# Reading a thioesterase binder one change at a time

The surface in question is an exposed stretch of β-strand on a bacterial thioesterase, roughly T59 to H68 of the target, with nonpolar patches on both sides. The binder is a 67-residue minibinder. Its strand 3 runs along the target strand, pairing backbone to backbone at H68, M66, V64 and T62. The loop before its helix 1 reaches G61, and the helix itself lies near L24 and P35. Charged target residues, among them E42, E65, R67, R112 and R124, are scattered around this core.

Structures and binding changes here were all computed, and no experiment has confirmed them.

Target sequence, thioesterase: MEIRPGATAEVALTVTPDRTADVLGNRGVTVLATPFLVGLLEQAAGALIHPHLPPGASTVGTMVEMRHLAPTPVGMTVRARATLLETDGRRYLFAVEAWDEREKVAEGRHERFVIPSLAKFLERATQKIGAAAPPHPPPVRPGPAPREAH

Starting binder sequence: SRRKEYEEYDENGNVRAKMYVELDSETGEIDLRIEALGFDDDDDDGADAVPLEQAAPTIIRFLADFV

Backbone model:
Amino acid sequence: MEIRPGATAEVALTVTPDRTADVLGNRGVTVLATPFLVGLLEQAAGALIHPHLPPGASTVGTMVEMRHLAPTPVGMTVRARATLLETDGRRYLFAVEAWDEREKVAEGRHERFVIPSLAKFLERATQKIGAAAPPHPPPVRPGPAPREAH
Amino acid sequence: SRRKEYEEYDENGNVRAKMYVELDSETGEIDLRIEALGFDDDDDDGADAVPLEQAAPTIIRFLADFV
């Protein structure tokens, strides 16, 4: 089953204290933290495309551009919507939007990239856990930046 | 307005991530762009690009002063 531009999906969260700016180090700011709102927008896009992926595939986020328009206090529900704008089968570009119970709180764009084998992706990412010494990476390469000596 | 930018480079000196955040002091709105570069349809062995899911702790720390 093919997915086409204009398709949408929605997800929601209720703002709890553990999703506020307060727990991210902005003490006393008891509203939904921007990183969690970004996560909800990504979740909407993922929900749209995940049912259409081949077995063993997944997606990852490669871009988010977003305006966080208004704060949402603890206890409110935020709904996020992703709309597919374009795709070539590997890259998916979405319009993303969110509303709390009173007003629009986010708008922007988000891009996801298909990873054909989640297992292979995770294997690469977890190679660090088992290493007593680093694998054979190239050394930290000196940048073109000049050495500073004074 | 307050703003913050960050770029991360791969071992060849190419930009592999960009982050931008701005707080509009008059409206209180936050405008952000976070981008992982180097993903390519034709290269399954891929870039050393870090997708947004893997960069989440860095993104949280980057945004912490603005939320």

## Strand 3 beside R67 and L69

The first design had one change, D to K at position 31. D31 sits on the binder's strand 3, where it lay against the target's R67.

Predicted affinity was essentially unchanged, so D31 stayed. K31 still rested against R67, although the whole binder shifted somewhat in the model. Two positive charges side by side would normally be unfavorable, and the contacts don't show why no penalty appeared.

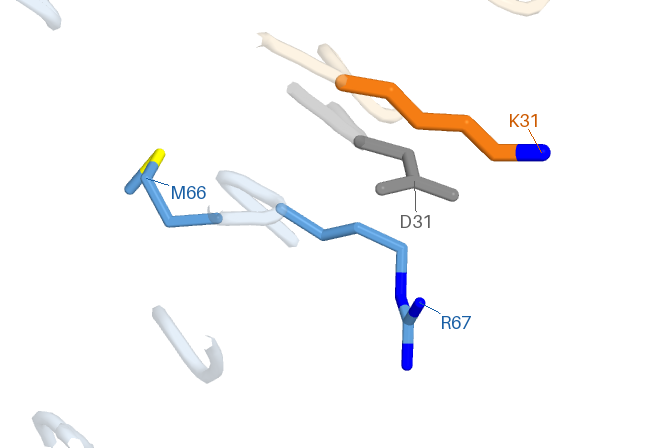
D31K near target residues M66 and R67, with the old side chain in gray, the new one in orange and the target in blue. Here and below, any dashes link polar atoms that lie close in one sampled model; the text follows the consensus of the predictions, so the two can differ.

Next came E to V at position 29, on the same strand. E29 formed a salt bridge with the target's R67 and also touched L69.

This design was predicted to bind more tightly, and V29 was carried forward. The salt bridge was gone, but the contact with L69 remained. A likely reason is that a nonpolar side chain suits L69 better than a charged one does.

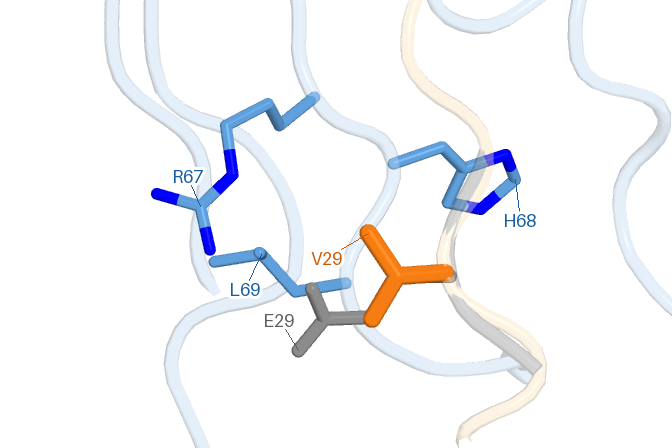
E29V near target residues R67, H68 and L69.

Three changes then arrived together: V to K at position 29, F to I at 39 and I to M at 60. V29 touched L69. F39, in the loop after strand 3, lay against V60, T62 and F113, and its backbone hydrogen-bonded to R91. I60, on helix 1, met L24.

The trio was expected to be a much weaker binder and was dropped. K29 now sat against both R67 and L69, I39 lost V60 and the bond to R91, and M60 added P35 and F36 to L24. Placing a positive charge next to R67 probably didn't help, but the three effects can't be separated.

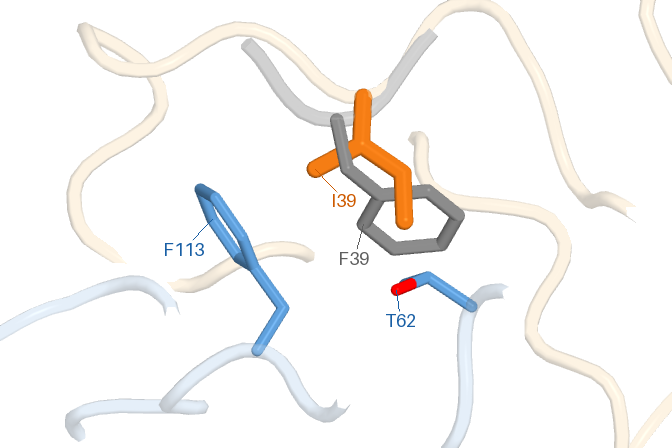
F39I near target residues T62 and F113, with the old binder laid onto the new pose.

## The G61 loop and its neighbors

Another three-part design had I to F at position 34, P to L at 51 and L to Y at 52. I34, on strand 3, paired its backbone with V64 and touched that residue too. P51 lay against V60 and F121. L52 paired its backbone with G61 and covered G61, T62, M63 and V64.

Predicted affinity fell sharply, and none of the three was kept. F34 held its contacts with V64. L51, however, left V60 and F121 for a glancing touch on K128, while Y52 gained a hydrogen bond to E42 but lost its backbone pairing and its hold on M63 and V64. The lost nonpolar contacts are a plausible cause, though blame can't be assigned to one change.

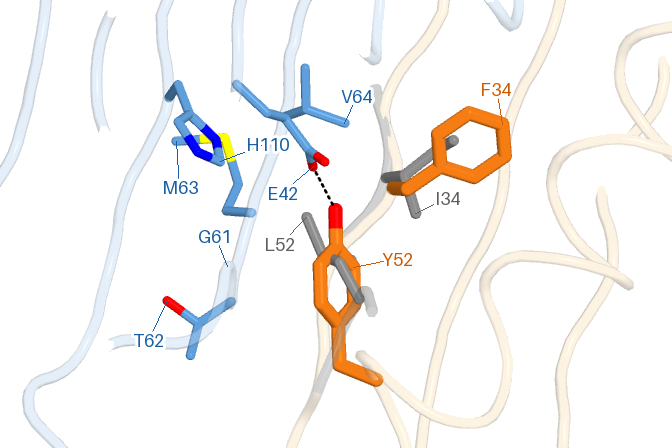
L52Y and I34F near target residues E42, G61, T62, M63, V64 and H110.

The next change was D to E at position 41, in the binder's acidic loop. In the best design so far, D41 had no lasting contact with the target.

The design was predicted to bind more weakly, so D41 stayed. E41 only grazed R90. The charge is the same and the side chain just slightly longer, and the contacts don't account for the loss.

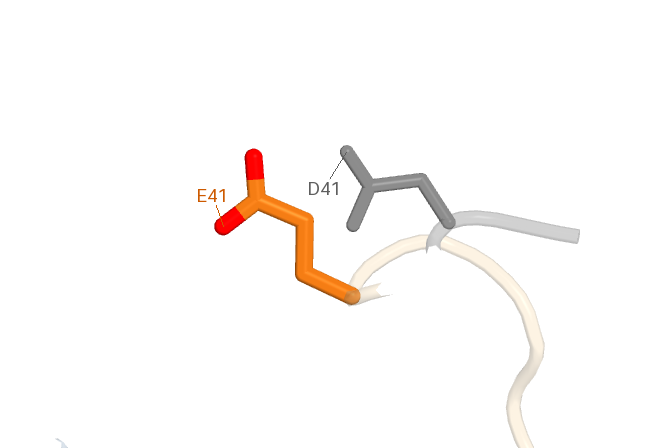
D41E, with the old binder laid onto the new pose and no target residue close enough to be drawn.

## Helix 1 against P35, and back to L52

On helix 1, L63 was changed to M. L63 rested against the target's P35.

The change was predicted to destabilize the complex, and L63 was retained. M63 touched T34 as well as P35, while I34 of the binder lost its side-chain contact with V64. Leucine and methionine are both nonpolar and similar in size, so the contacts give no clear reason.

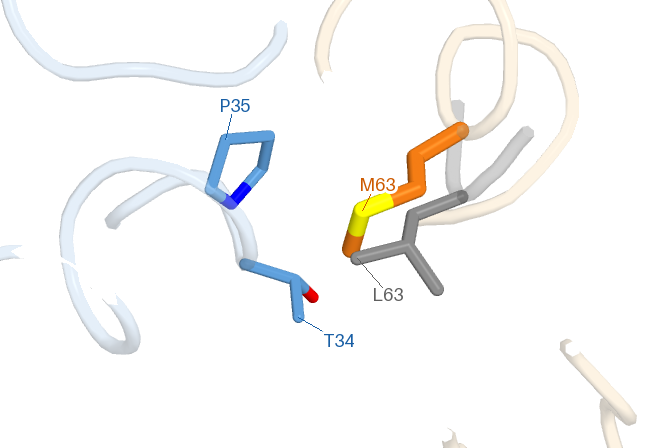
L63M near target residues T34 and P35.

A three-change design followed, with A to G at position 36, F to I at 39 and L to E at 63. A36 paired its backbone with T62 and touched it. F39 covered V60, T62 and F113, with its backbone bonded to R91, and L63 sat on P35.

It was expected to be a far weaker binder, and all three changes were discarded. The model couldn't place this binder reliably, so there are no new contacts to interpret. A negative charge at 63, beside nonpolar P35, may have contributed, but the other two changes may have as well.

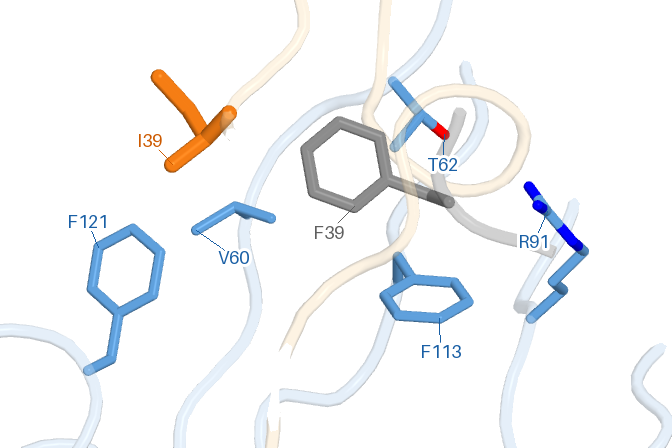
F39I near target residues V60, T62, R91, F113 and F121, with the variant laid onto the earlier design's pose.

The next design combined L to F at position 52, A to F at 64 and V to L at 67. L52 had its backbone pairing with G61 and its contacts from G61 through V64. A64, late in helix 1, used its backbone to hydrogen-bond N26. V67, at the chain's end, brushed A21, N26, A33, T34 and P35.

Predicted affinity fell, and the best design so far stood. F52 kept the G61 pairing and reached E42, but lost T62 and M63. F64 moved onto L24 and G25 without the bond to N26, and L67 kept only a light touch on N26. Fewer anchoring contacts fit the result, without showing which change mattered most.

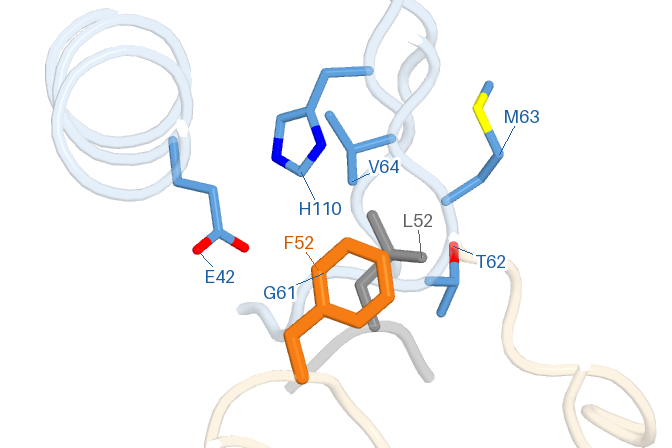
L52F near target residues E42, G61, T62, M63, V64 and H110.

Then L52F was made alone, in the same setting, with L52 again paired to G61 and covering T62, M63 and V64.

By itself, it was still predicted to bind more weakly, and L52 remained. F52 kept every one of the old contacts and added E42 and H110, so a longer contact list did not bring a higher predicted affinity. The larger aromatic ring may simply fit less comfortably than leucine.

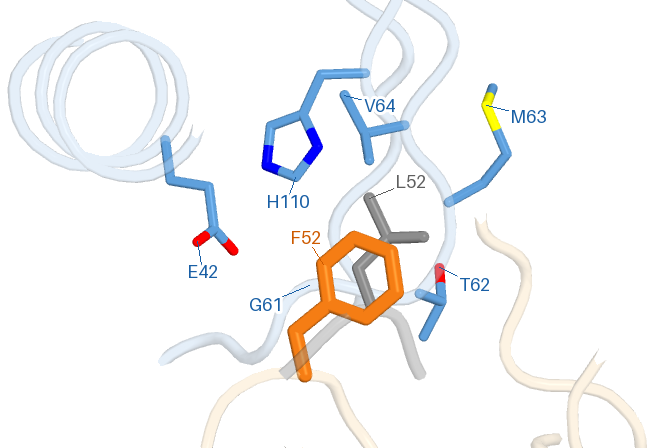
L52F as a single change near target residues E42, G61, T62, M63, V64 and H110.

V67L was also made alone. V67 had its light touches on A21, N26, A33, T34 and P35.

This too was expected to be a weaker binder, and V67 was kept. L67 brushed only N26 and T34, and I60 of the binder let go of L24. The thinner contact with this nonpolar corner is the probable reason.

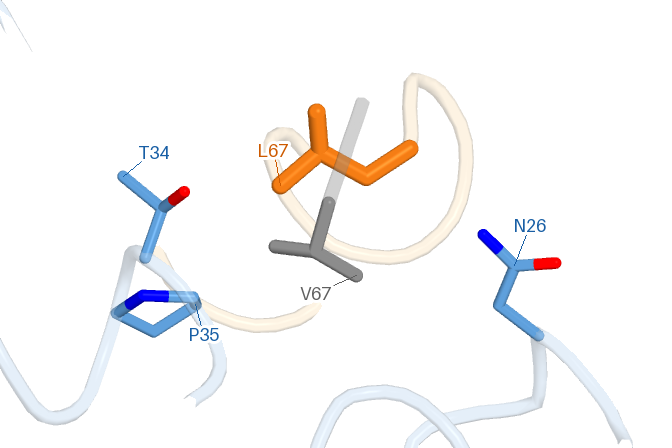
V67L near target residues N26, T34 and P35, with the old binder laid onto the new pose.

## Helix 1 near E42, and the middle of strand 3

Two changes came next: L to F at position 37, at the end of strand 3, and A to R at 56, on helix 1. Neither L37 nor A56 had a steady contact with the target.

The pair was predicted to stabilize the complex, and both changes were carried forward. R56 formed a salt bridge with the target's E42, while F37 still touched nothing on the target. Elsewhere, D44 of the binder gained a salt bridge with R124. Opposite charges meeting at E42 offer a sensible explanation, but F37 was never tested apart from R56.

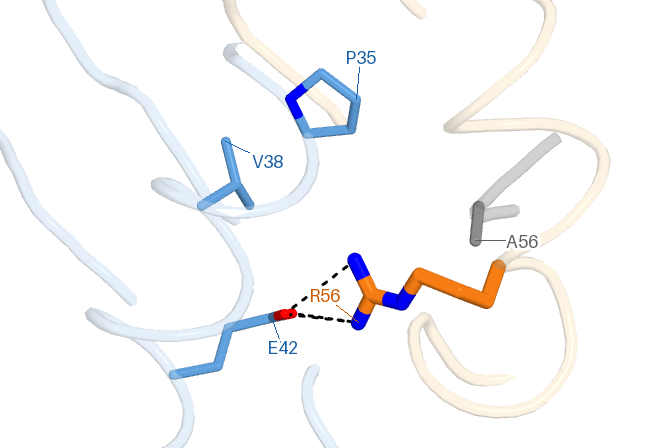
A56R near target residues P35, V38 and E42.

On this new best design, I34 was changed to R and L52 to V. I34 paired with V64 and touched it, and L52 held G61 through V64 as before.

Predicted affinity dropped steeply, so I34 and L52 stayed. No trustworthy placement came out of the model, and the new contacts are unknown. A charged side chain at 34, facing nonpolar V64, is a reasonable suspect, though the shorter V52 could share the blame.

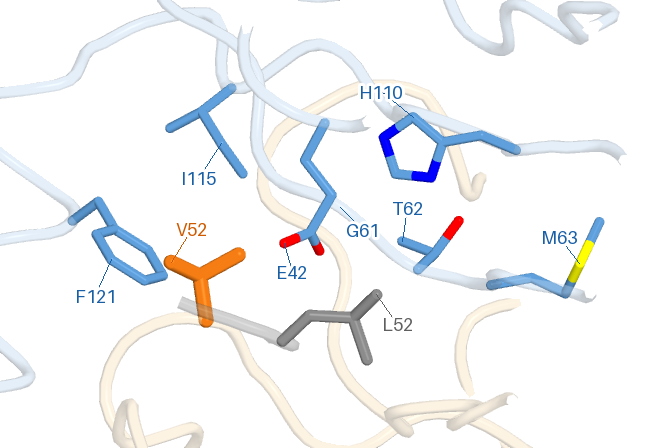
L52V near target residues E42, G61, T62, M63, H110, I115 and F121, with the variant laid onto the earlier design's pose.

## Strand 1, the loop and strand 3 once more

The following design paired E to Q at position 5, on strand 1, with P to A at 51. E5 had a salt bridge with R147 in the target's tail, and P51 lay against V60 and F121.

The prediction was level with the best design so far, and neither change was adopted. Q5, having no charge, lost the salt bridge and just grazed R141. A51 kept V60 but not F121, which Q54 of the binder now touched. That replacement contact may have offset part of the loss.

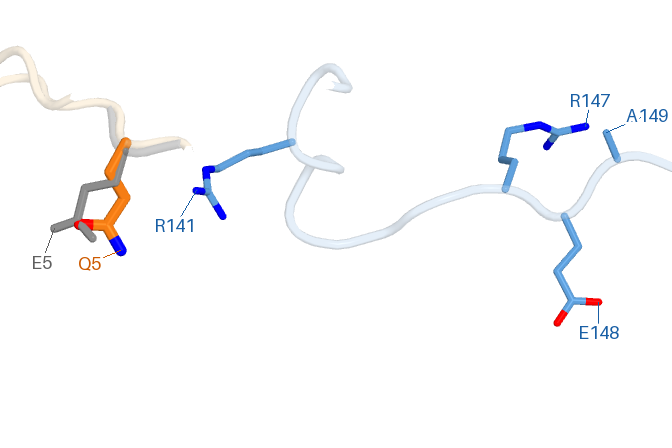
E5Q near target residues R141, R147, E148 and A149.

Next, V to E at position 29 was combined with L to F at 52. V29 touched L69, and L52 had its usual contacts from G61 through V64.

This design was expected to be a much weaker binder, and it was set aside. E29 regained the salt bridge with R67 and kept L69, and F52 held all of L52's contacts. Yet the binder shifted, and its A36 lost T62 while D44 lost R124. Those losses may explain the drop better than anything at the two changed positions.

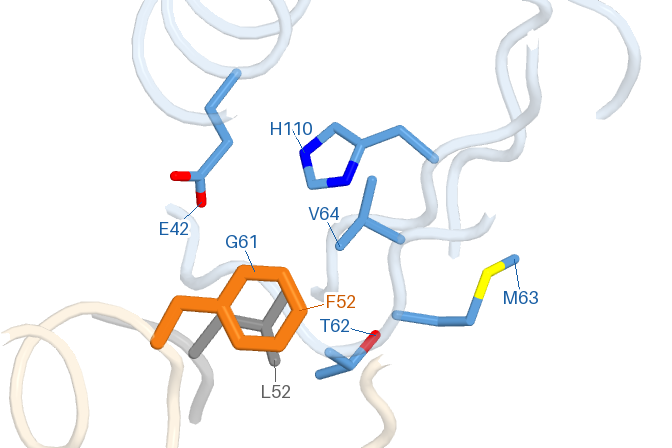
L52F near target residues E42, G61, T62, M63, V64 and H110.

A single change followed, E to W at position 35 on strand 3. E35 had only light contact with T62 and M63.

Predicted affinity fell by a large margin, and E35 was kept. W35 lay on M63 and E65 and hydrogen-bonded to E65. Meanwhile, the neighboring R33 lost both its salt bridge with E65 and its contact with M63, and L32 lost V38. The bulky ring probably displaced contacts worth more than those it made.

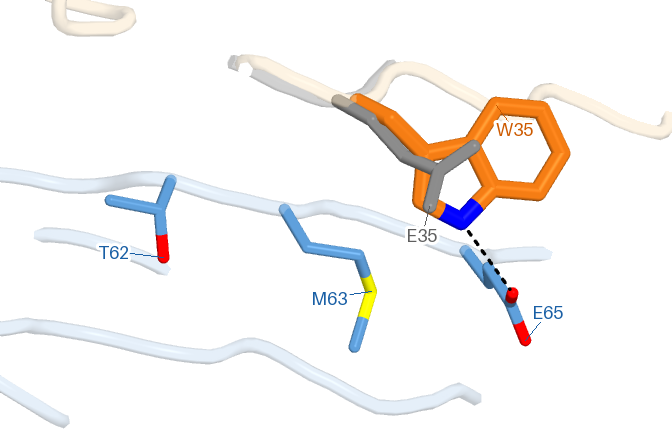
E35W near target residues T62, M63 and E65.

## The acidic loop and the far end of the helix

Three changes then came together: Y to E at position 20, D to E at 31 and G to Y at 46. Y20, on strand 2, and G46, in the acidic loop, had no steady contact with the target. D31 lay against R67.

The design was predicted to bind more tightly, and all three were carried forward. Y46 settled against F113, I115 and F121, E31 stayed on R67, and E20 touched nothing on the target. An aromatic side chain suits that nonpolar patch, so Y46 is the likeliest contributor, though it was not tested alone.

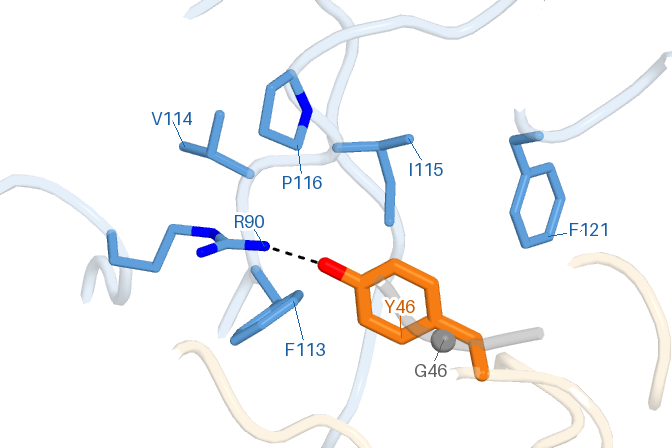
G46Y near target residues R90, F113, V114, I115, P116 and F121.

The next design had Q to I at position 54 and D to P at 65, both on helix 1 or at its end. Q54 brushed F121, and D65 brushed N26.

It was predicted to bind more weakly, and Q54 and D65 stayed. Neither new residue kept a steady contact. V67 gained a backbone hydrogen bond to T34 but lost its contact with N26. Proline is poorly suited to most helix positions, which may have hurt, but I54 changed at the same time.

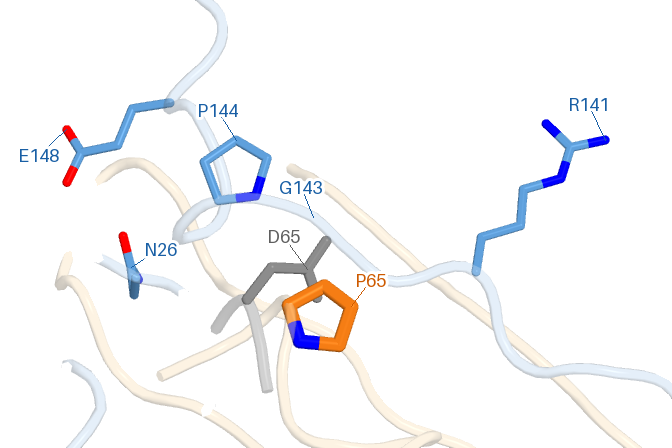
D65P near target residues N26, R141, G143, P144 and E148.

## The assembled interface

The best design overall was therefore the one with E20, V29, E31, F37, Y46 and R56. It was predicted to bind far more tightly than the starting design.

Final binder sequence: SRRKEYEEYDENGNVRAKMEVELDSETGVIELRIEAFGFDDDDDDYADAVPLEQARPTIIRFLADFV

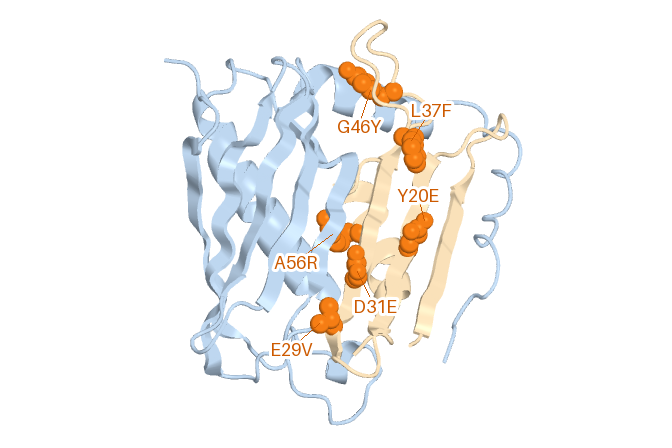
The whole final complex, with the target in pale blue, the binder in pale orange and the side chains that differ from the start as orange spheres.

## What this target wants from a binder

The predictions favor a strand that pairs with the target from T62 to H68 and carries side chains matched to each neighbor. Position 29 wants a small nonpolar residue beside L69: valine was predicted to beat glutamate directly, and designs with a charge put back there were predicted to do much worse, though other changes came with them. Position 31 seems forgiving, since lysine there changed little in the predictions. Position 35 should not carry a tryptophan, which may cost R33 its salt bridge with E65.

Leucine at 52 is the clearest anchor. Phenylalanine was predicted to be worse there even alone, and designs with tyrosine or valine fared badly in combination. On the helix, L63 and V67 were each favored over close nonpolar substitutes, so this side near P35 appears sensitive to shape as well as polarity.

Two additions look promising but unproven individually: an arginine at 56 to meet E42, and a tyrosine at 46 to cover F113, I115 and F121. Things to avoid are charge against the nonpolar spots, bulk that disturbs neighboring contacts, and the assumption that more contacts mean a higher predicted affinity.